The target is a fibronectin type III domain-containing protein from a Saprospiraceae bacterium.

Target sequence: MKQFIIILLCSMHLNAWSIDPPKNVTAVEVTTTTALIIWDEVDQYCNYLLRYRIRISPGVYAEWEPWQNYNGGQFNSHLFENLEPATFYQYEIFTSIRKENSQIVTNWFETK

Starting nanobody, numbered sequentially along the chain: EVQLVESGGGLVQAGGSLRLSCVASGITFGIGPNAWYRQPPGNERDWVATITSTRTYYADSVKGRFTVSRDNAKNTLYLQMNSLEPEDTATYYCWDGRRDIWGQGTLVTVSS

Co-folded model of the target and the binder:
């Protein structure tokens, strides 16, 4: 019993498995200057890292804003603030546990 | 009814300066981003500069030489071009991000 449990725990510590990316990531409650990003709630504690960039004209994006680190747990949302009105934004999010990162999810929204 | 009209283009010697204007009618500048693009003869249209409510952005090729500004009371976008080089020769276009519309362009020719 204990040896079986130990073997399962050791196999789960292999760096070969990947962390699932956040699912169903979308922007809600978009205002002229804010956007609330939401994703599916998870049962485990992990970090979520988010960043955005402004589309400054067709086909041109500004540099990425710094990553914002968000500890997940029960919280599955993040508020982007101080945005420009009537503007397209691209954003990225991924899940991080220890030194392991998920694939990045990329999406867009337009402020009002 | 809505249109953007560029002006101020012309022939100038290298090292010279020009100021381009773009007057909007049927819309109001200052809500979304506004930008300048240019199309050199026989080439694709390239981004030059963008102004938002809080910031300005420049292509690397024009940084330190060009300045974008806008006067929302006059509903006008400006491009001050200093230290002009022959490779700045192009048709310059004004863009409004809220309506995603373009002007018809103004030609700038820089002679060596």
């Amino acid at each position: 019993m204990k040896q079986f449990i130990i073997i399962l725990l050791c196999s789960m510590h292999l760096n070969a498995w990947s962390i699932d990316p956040p699912k169903n990531v979308t922007a809600v409650e978009v205002t002229t200057t804010t956007a609330l990003i939401i994703w599916d709630e998870v049962d485990q504690y992990c970090n979520y890292l988010l960043r955005y960039r402004i589309r400054i004209s067709p086909g041109v994006y500004a540099e990425w804003e710094p990553w914002q680190n968000y500890n997940g747990g029960q919280f599955n949302s993040h508020l982007f603030e101080n945005l420009e009105p009537a503007t397209f934004y691209q954003y990225e999010i991924f899940t991080s546990i220890r030194k392991e990162n998920s694939q990045i999810v990329t999406n867009w929204f337009e402020t009002k | 009814e809505v249109q953007l009209v560029e002006s101020g283009g012309g022939l100038v010697q290298a090292g010279g300066s020009l100021r381009l204007s773009c007057v909007a009618s049927g819309i109001t500048f200052g809500i979304g981003p506004n930008a300048w693009y240019r199309q050199p003869p026989g080439n694709e249209r390239d981004w030059v500069a963008t102004i938002t409510s809080t910031r300005t952005y420049y292509a690397d090729s024009v940084k330190g030489r060009f300045t974008v500004s806008r006067d929302n009371a006059k509903n006008t976008l400006y491009l001050q071009m200093n230290s002009l080089e022959p490779e700045d020769t192009a048709t310059y276009y004004c863009w409004d991000g809220r309506r995603d519309i373009w002007g018809q362009g103004t030609l700038v020719t820089v002679s060596s």

Every structure and binding effect described here is a computer prediction rather than a measurement.

## Variant 1

In the binder's CDR1, Ile31 grazes target Pro85 and Ala86, while in CDR2, Tyr57 rests against target Ile56 and Ala62. What do I31H and Y57W do together?

Result: The predicted effect is positive, and both mutations enter the working design. His31 remains peripheral, but Trp57 also reaches target Ile54. The larger ring plausibly covers more nonpolar surface, though neither mutation is tested alone. The gain comes despite binder Thr52 and Thr54 losing hydrogen bonds to target Glu84.

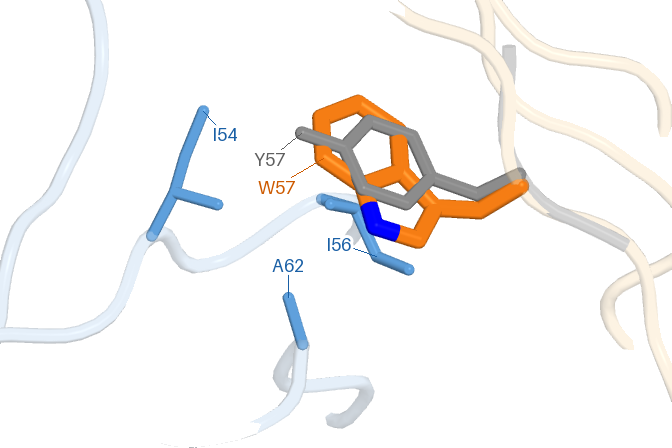
Y57W beside target Ile54, Ile56 and Ala62, with the old side chain gray, the new one orange and target residues blue. Here and below, any dashes link polar atoms that lie close in one sampled model; some don't hold up in repeat predictions, and the text doesn't count them.

## Variant 2

Binder Ser53 hydrogen-bonds to target Glu84 through backbone and side chain. In CDR3, Gly97 brushes target Ala86 and Arg98 leans on it. How do S53G, G97F and R98D fare?

Result: They are predicted to weaken binding greatly, and no reliable bound arrangement emerges. Losing a hydroxyl, adding bulk and reversing a charge could each contribute.

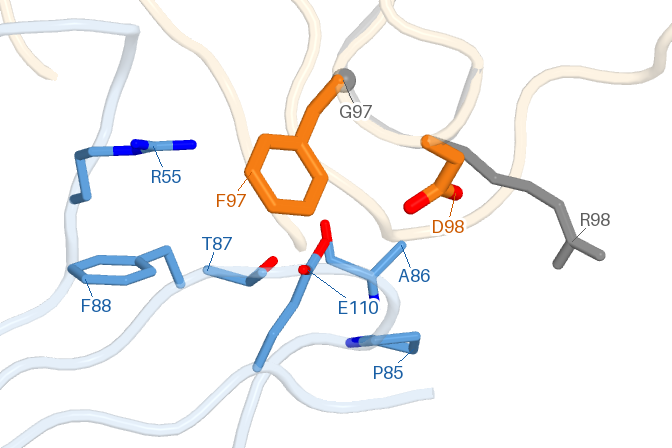
G97F and R98D laid onto the earlier pose, near target Arg55, Pro85, Ala86 and Thr87.

## Variant 3

Binder Thr52 lies against target Glu84. What happens with T52K, which offers that acid a positive charge?

Result: The predicted effect is strongly negative, with no trustworthy placement of the binder. Lysine may be too long for this spot, whatever its charge.

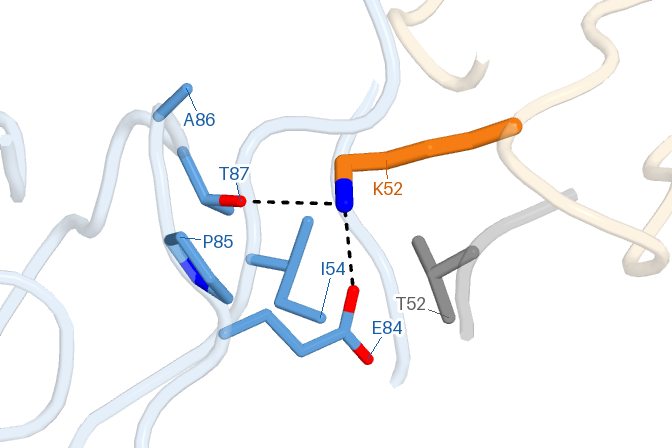
T52K near target Ile54, Glu84 and Thr87.

## Variant 4

Binder Gly32 skims target Glu84, Pro85 and Ala86, Ser53 bonds to Glu84, and Trp57 covers target Ile54, Ile56 and Ala62. What follows from G32K, S53L and W57I?

Result: Predicted binding weakens sharply, and the pose becomes uncertain. Crowding at 32, a missing hydroxyl at 53 and reduced coverage at 57 are all possible causes.

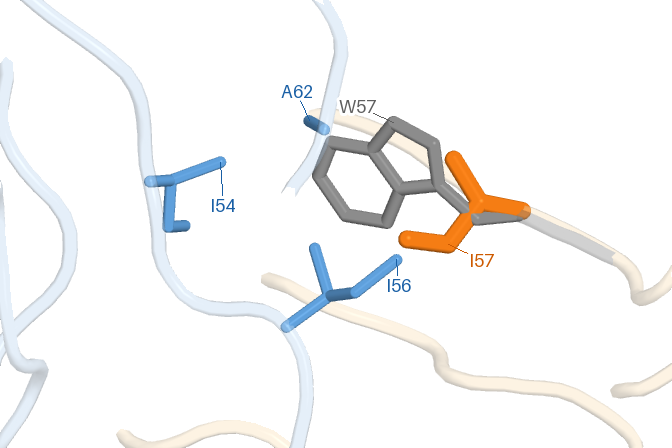
W57I laid onto the earlier pose, beside target Ile54, Ile56 and Ala62.

## Variant 5

Binder His31 lightly touches target Pro85 and Ala86, and Gly97 just reaches Ala86. Do H31Q and G97D help or hurt?

Result: The pair is predicted to weaken binding. Gln31 grazes only Pro85, yet Asp97 forms a salt bridge with target Arg55, and binder Thr54 regains its bond to target Glu84. These contacts do not explain the decline.

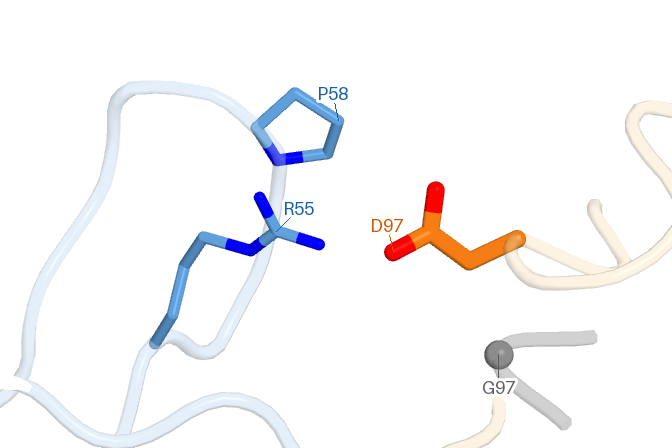
G97D with target Arg55 and Pro58.

## Variant 6

Binder Ser53 hydrogen-bonds to target Glu84. What does the extra methyl group of S53T do?

Result: The predicted effect is neutral, so serine stays. Thr53 makes the same backbone and side-chain bonds, and its methyl apparently adds little.

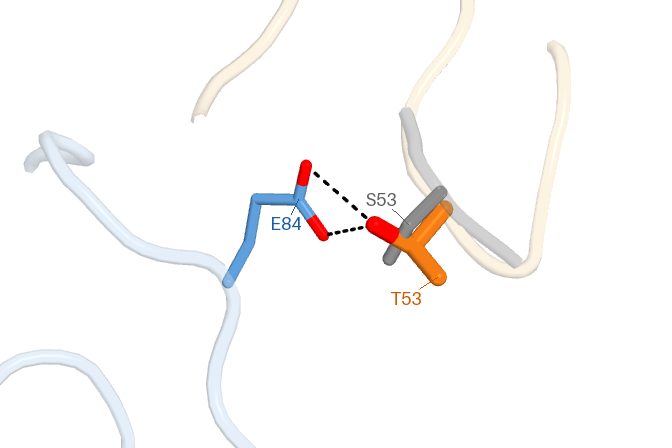
S53T beside target Glu84.

## Variant 7

Binder Thr52 sits against target Glu84, and Arg98 against target Ala86. What comes of T52V with R98S?

Result: The predicted effect is negative. Val52 still meets Glu84, but Ser98 has no lasting target contact, and binder Ser53 loses its bonds to Glu84. Losses at either site could be responsible.

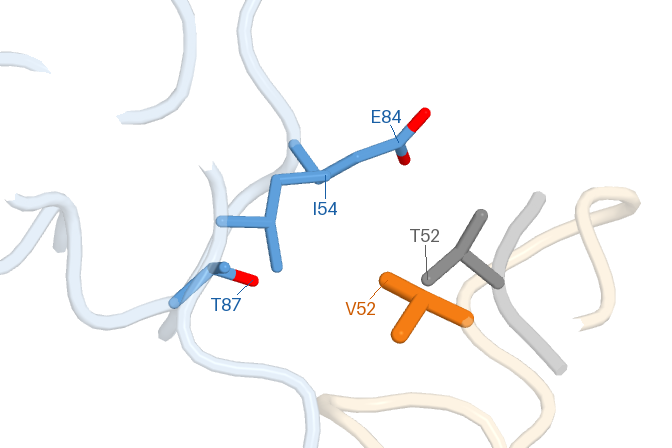
T52V among target Ile54, Glu84 and Thr87.

## Variant 8

Binder Gly32 and Ser53 adjoin target Glu84, while Trp57 spans target Ile54, Ile56 and Ala62. How does the combination of G32H, S53G and W57I behave?

Result: It is predicted to weaken binding severely, leaving no dependable pose. It shares W57I with variant 4, but both also alter positions 32 and 53, so the cause stays open.

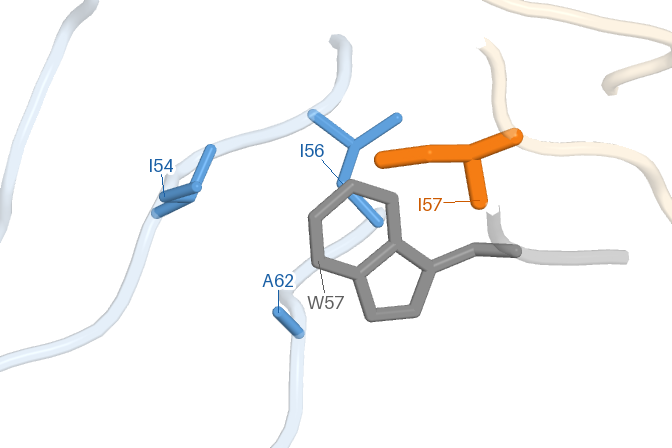
W57I next to target Ile54, Ile56 and Ala62.

## Variant 9

Binder Gly32 and Pro33 skim the target's Glu84 to Ala86 loop, with Pro33 also brushing Thr87, and Gly97 grazes Ala86. What about G32S, P33A and G97P?

Result: The predicted effect is heavily negative, and the binder finds no convincing position. Exchanging glycines and prolines changes which backbone shapes are accessible, which may distort CDR1 or CDR3.

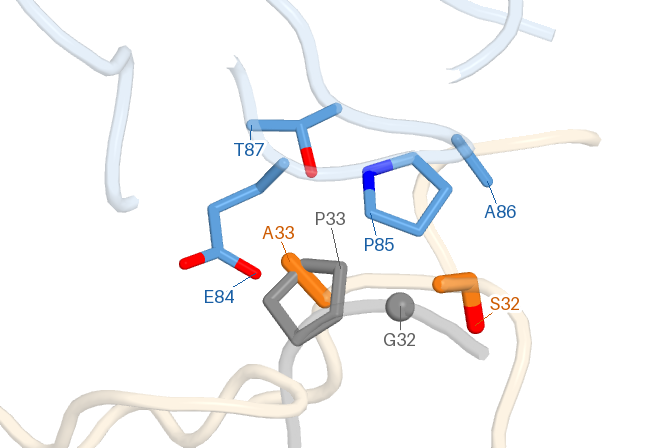
P33A and G32S near target Glu84, Pro85, Ala86 and Thr87.

## Variant 10

Binder Trp57 lies over target Ile54, Ile56 and Ala62, and Arg98 meets target Ala86. What do W57I and R98F bring?

Result: They are predicted to weaken binding substantially, again without a credible pose. Every variant carrying Ile57 has fared badly, suggesting that a broad ring matters there, although this mutation never appears alone.

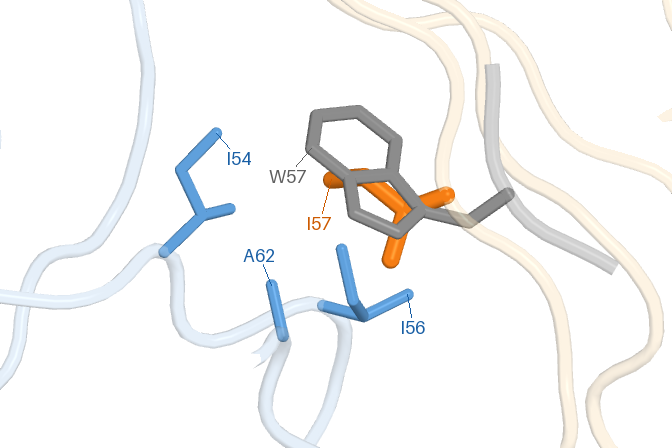
W57I facing target Ile54, Ile56 and Ala62.

## Variant 11

Binder Pro33 makes only glancing contact with target Glu84 through Thr87. What does P33L change?

Result: This mutation is predicted to strengthen binding and joins the working design. Leu33 nestles against target Ile54, Ile56, Glu84 and Thr87, probably filling nonpolar space that proline cannot reach. Binder Ser53 loses its backbone bond to Glu84 and now only grazes that residue.

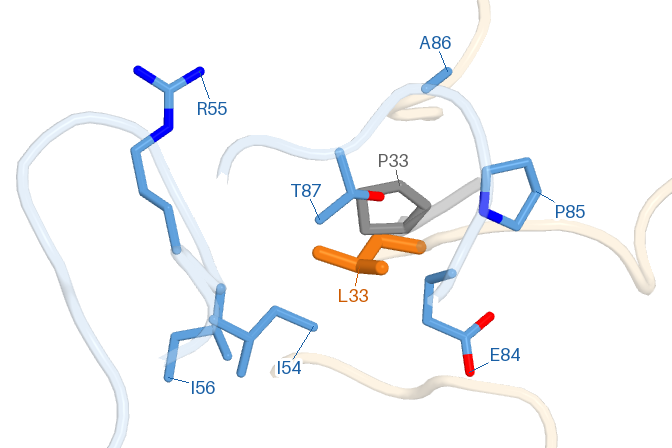
P33L with target Ile54, Ile56, Glu84 and Thr87.

## Variant 12

Binder His31 brushes target Pro85, and Leu33 contacts target Ile54, Ile56, Glu84 and Thr87. How do H31L and L33Y compare?

Result: The predicted effect is strongly negative, and the binding geometry is unresolved. Tyrosine may overfill the space that leucine fits, though H31L could also contribute.

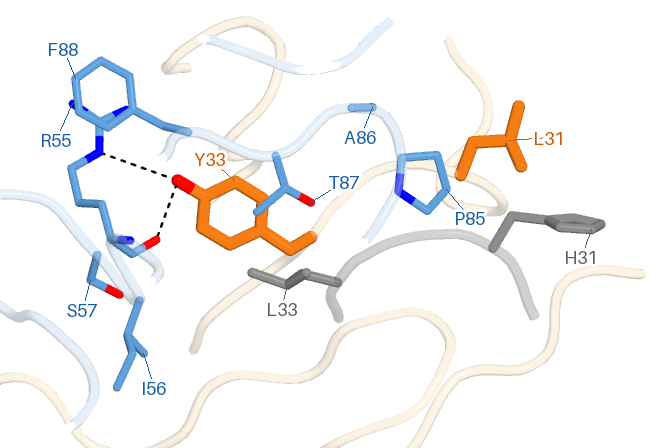
L33Y and H31L near target Ile56, Pro85, Ala86 and Thr87.

## Variant 13

Binder Thr52 touches target Glu84, and the binder's Arg55 forms a salt bridge with target Glu65. What is the effect of T52I and R55H?

Result: Binding is predicted to weaken greatly, with no well-defined complex. Histidine, shorter and mostly uncharged, is unlikely to preserve the salt bridge, and isoleucine may crowd position 52.

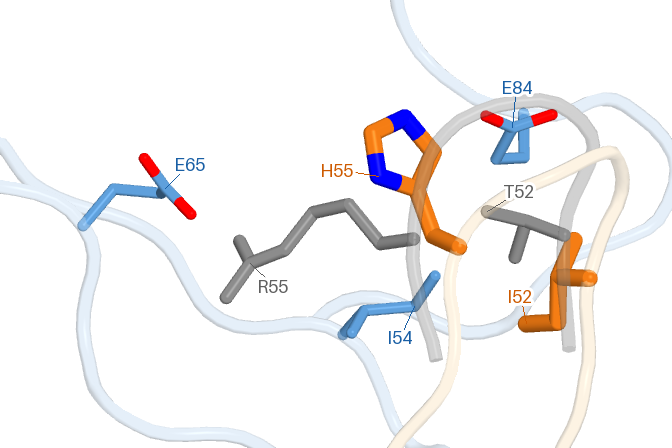
T52I and R55H with target Ile54, Glu65 and Glu84.

## Variant 14

Binder Gly97 has only a faint contact with target Ala86. What does G97F do by itself?

Result: The predicted effect is negative, even though Phe97 presses against Ala86. In this setting, the ring may gain too little from that small side chain to offset the loss of glycine's flexibility.

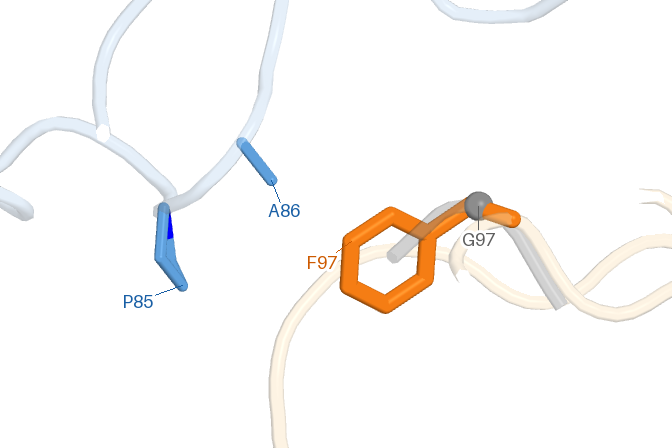
G97F near target Pro85 and Ala86.

## Variant 15

Binder Leu33 meets target Ile54, Ile56, Glu84 and Thr87, Thr52 rests on Glu84, and Ser53 grazes it. Where do L33I, T52V and S53G lead?

Result: Together they are predicted to weaken binding by a wide margin. Ile33 retains only Ile56, Val52 contacts Ile54 and Glu84, and Gly53 stays marginal. Branching close to the backbone may deny isoleucine the reach of leucine, but the three mutations cannot be separated.

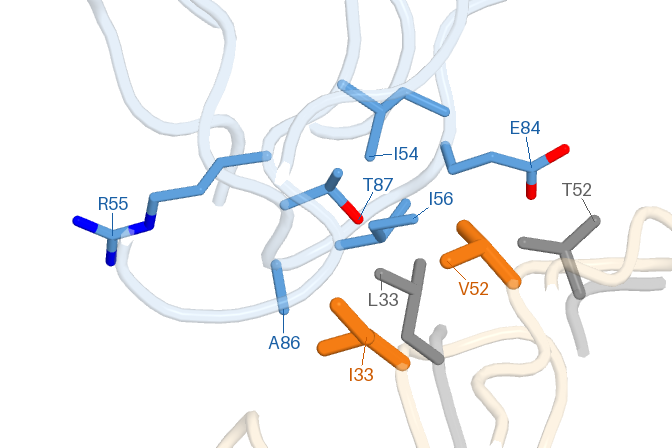
L33I and T52V among target Ile54, Ile56, Glu84 and Thr87.

## Variant 16

Binder Ser53 is only loosely in touch with target Glu84. What happens when S53D introduces a second acid?

Result: Predicted binding is essentially unchanged, and serine is retained. Asp53 makes no persistent target contact, so it probably avoids repulsion and has little to lose.

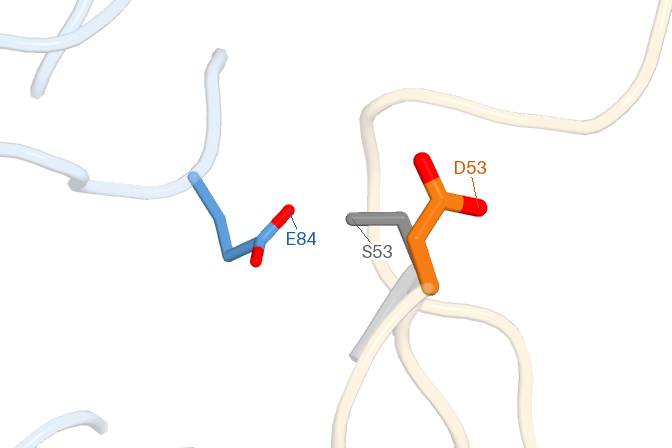
S53D near target Glu84.

## Variant 17

Binder Thr52 lies against target Glu84, Gly97 skims target Ala86, and Arg99 has no stable target contact. What do T52S, G97F and R99H produce?

Result: The predicted effect is positive, and all three enter the working design. Ser52 keeps the Glu84 contact and binder Ser53 bonds to that acid again, while Leu33 loses target Ile56 and His99 stays clear of the target. Phe97 now lies against target Ile56 and Ser57 rather than Ala86. Since G97F alone is unfavorable, its companions may allow a better ring placement, though their separate roles are unknown.

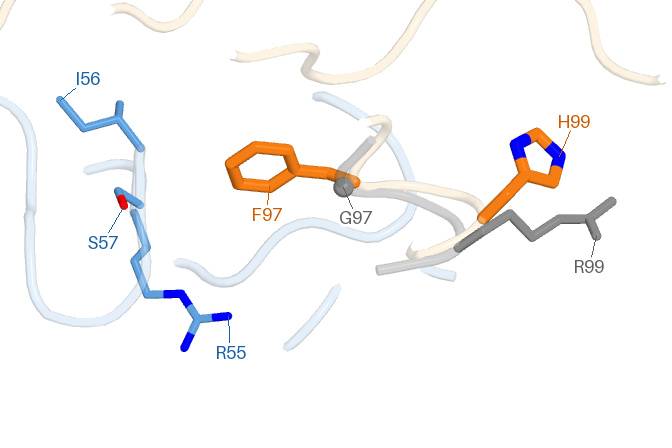
G97F and R99H with target Arg55, Ile56 and Ser57.

## What the target favors

Variant 17 is the best design overall, carrying I31H, P33L, T52S, Y57W, G97F and R99H. It is predicted to bind far more strongly than the starting nanobody, with moderate confidence in the modelled interface.

Final sequence: EVQLVESGGGLVQAGGSLRLSCVASGITFGHGLNAWYRQPPGNERDWVATISSTRTWYADSVKGRFTVSRDNAKNTLYLQMNSLEPEDTATYYCWDFRHDIWGQGTLVTVSS

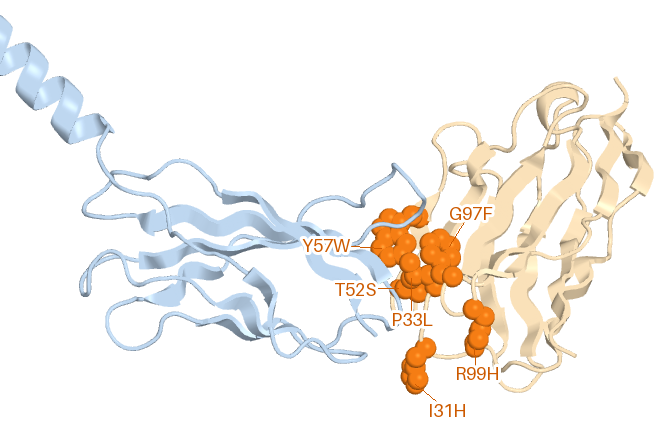
The final complex, with the target pale blue, the binder pale orange and the side chains that differ from the start as orange spheres.

The predictions favor nonpolar coverage of target Ile54 and Ile56, which lie where a strand gives way to a loop. Leucine at binder position 33 has the clearest support, and a broad aromatic ring, here tryptophan, appears to suit 57. Phenylalanine at 97 is favored only in company with Ser52 and His99.

Around this patch, binder Trp47 contacts target Ile56, Ser57 and Val60, and Trp95 meets target Pro58. Binder Tyr37 hydrogen-bonds to target Ser57, and Thr50 to the backbone of target Ile56. These four are never mutated, so their importance is inferred from contacts alone.

Near target Glu84, the predictions favor a small hydroxyl-bearing residue at binder position 52, while 53 tolerates serine, threonine or aspartate in the settings tried. They also support keeping binder Arg55 opposite target Glu65 and binder Arg98 against target Ala86.

Lysine at 52 is the clearest thing to avoid. Replacing Gly32, putting isoleucine at 57, or exchanging Leu33 for tyrosine or isoleucine also looks unfavorable, although that evidence comes only from combined mutations.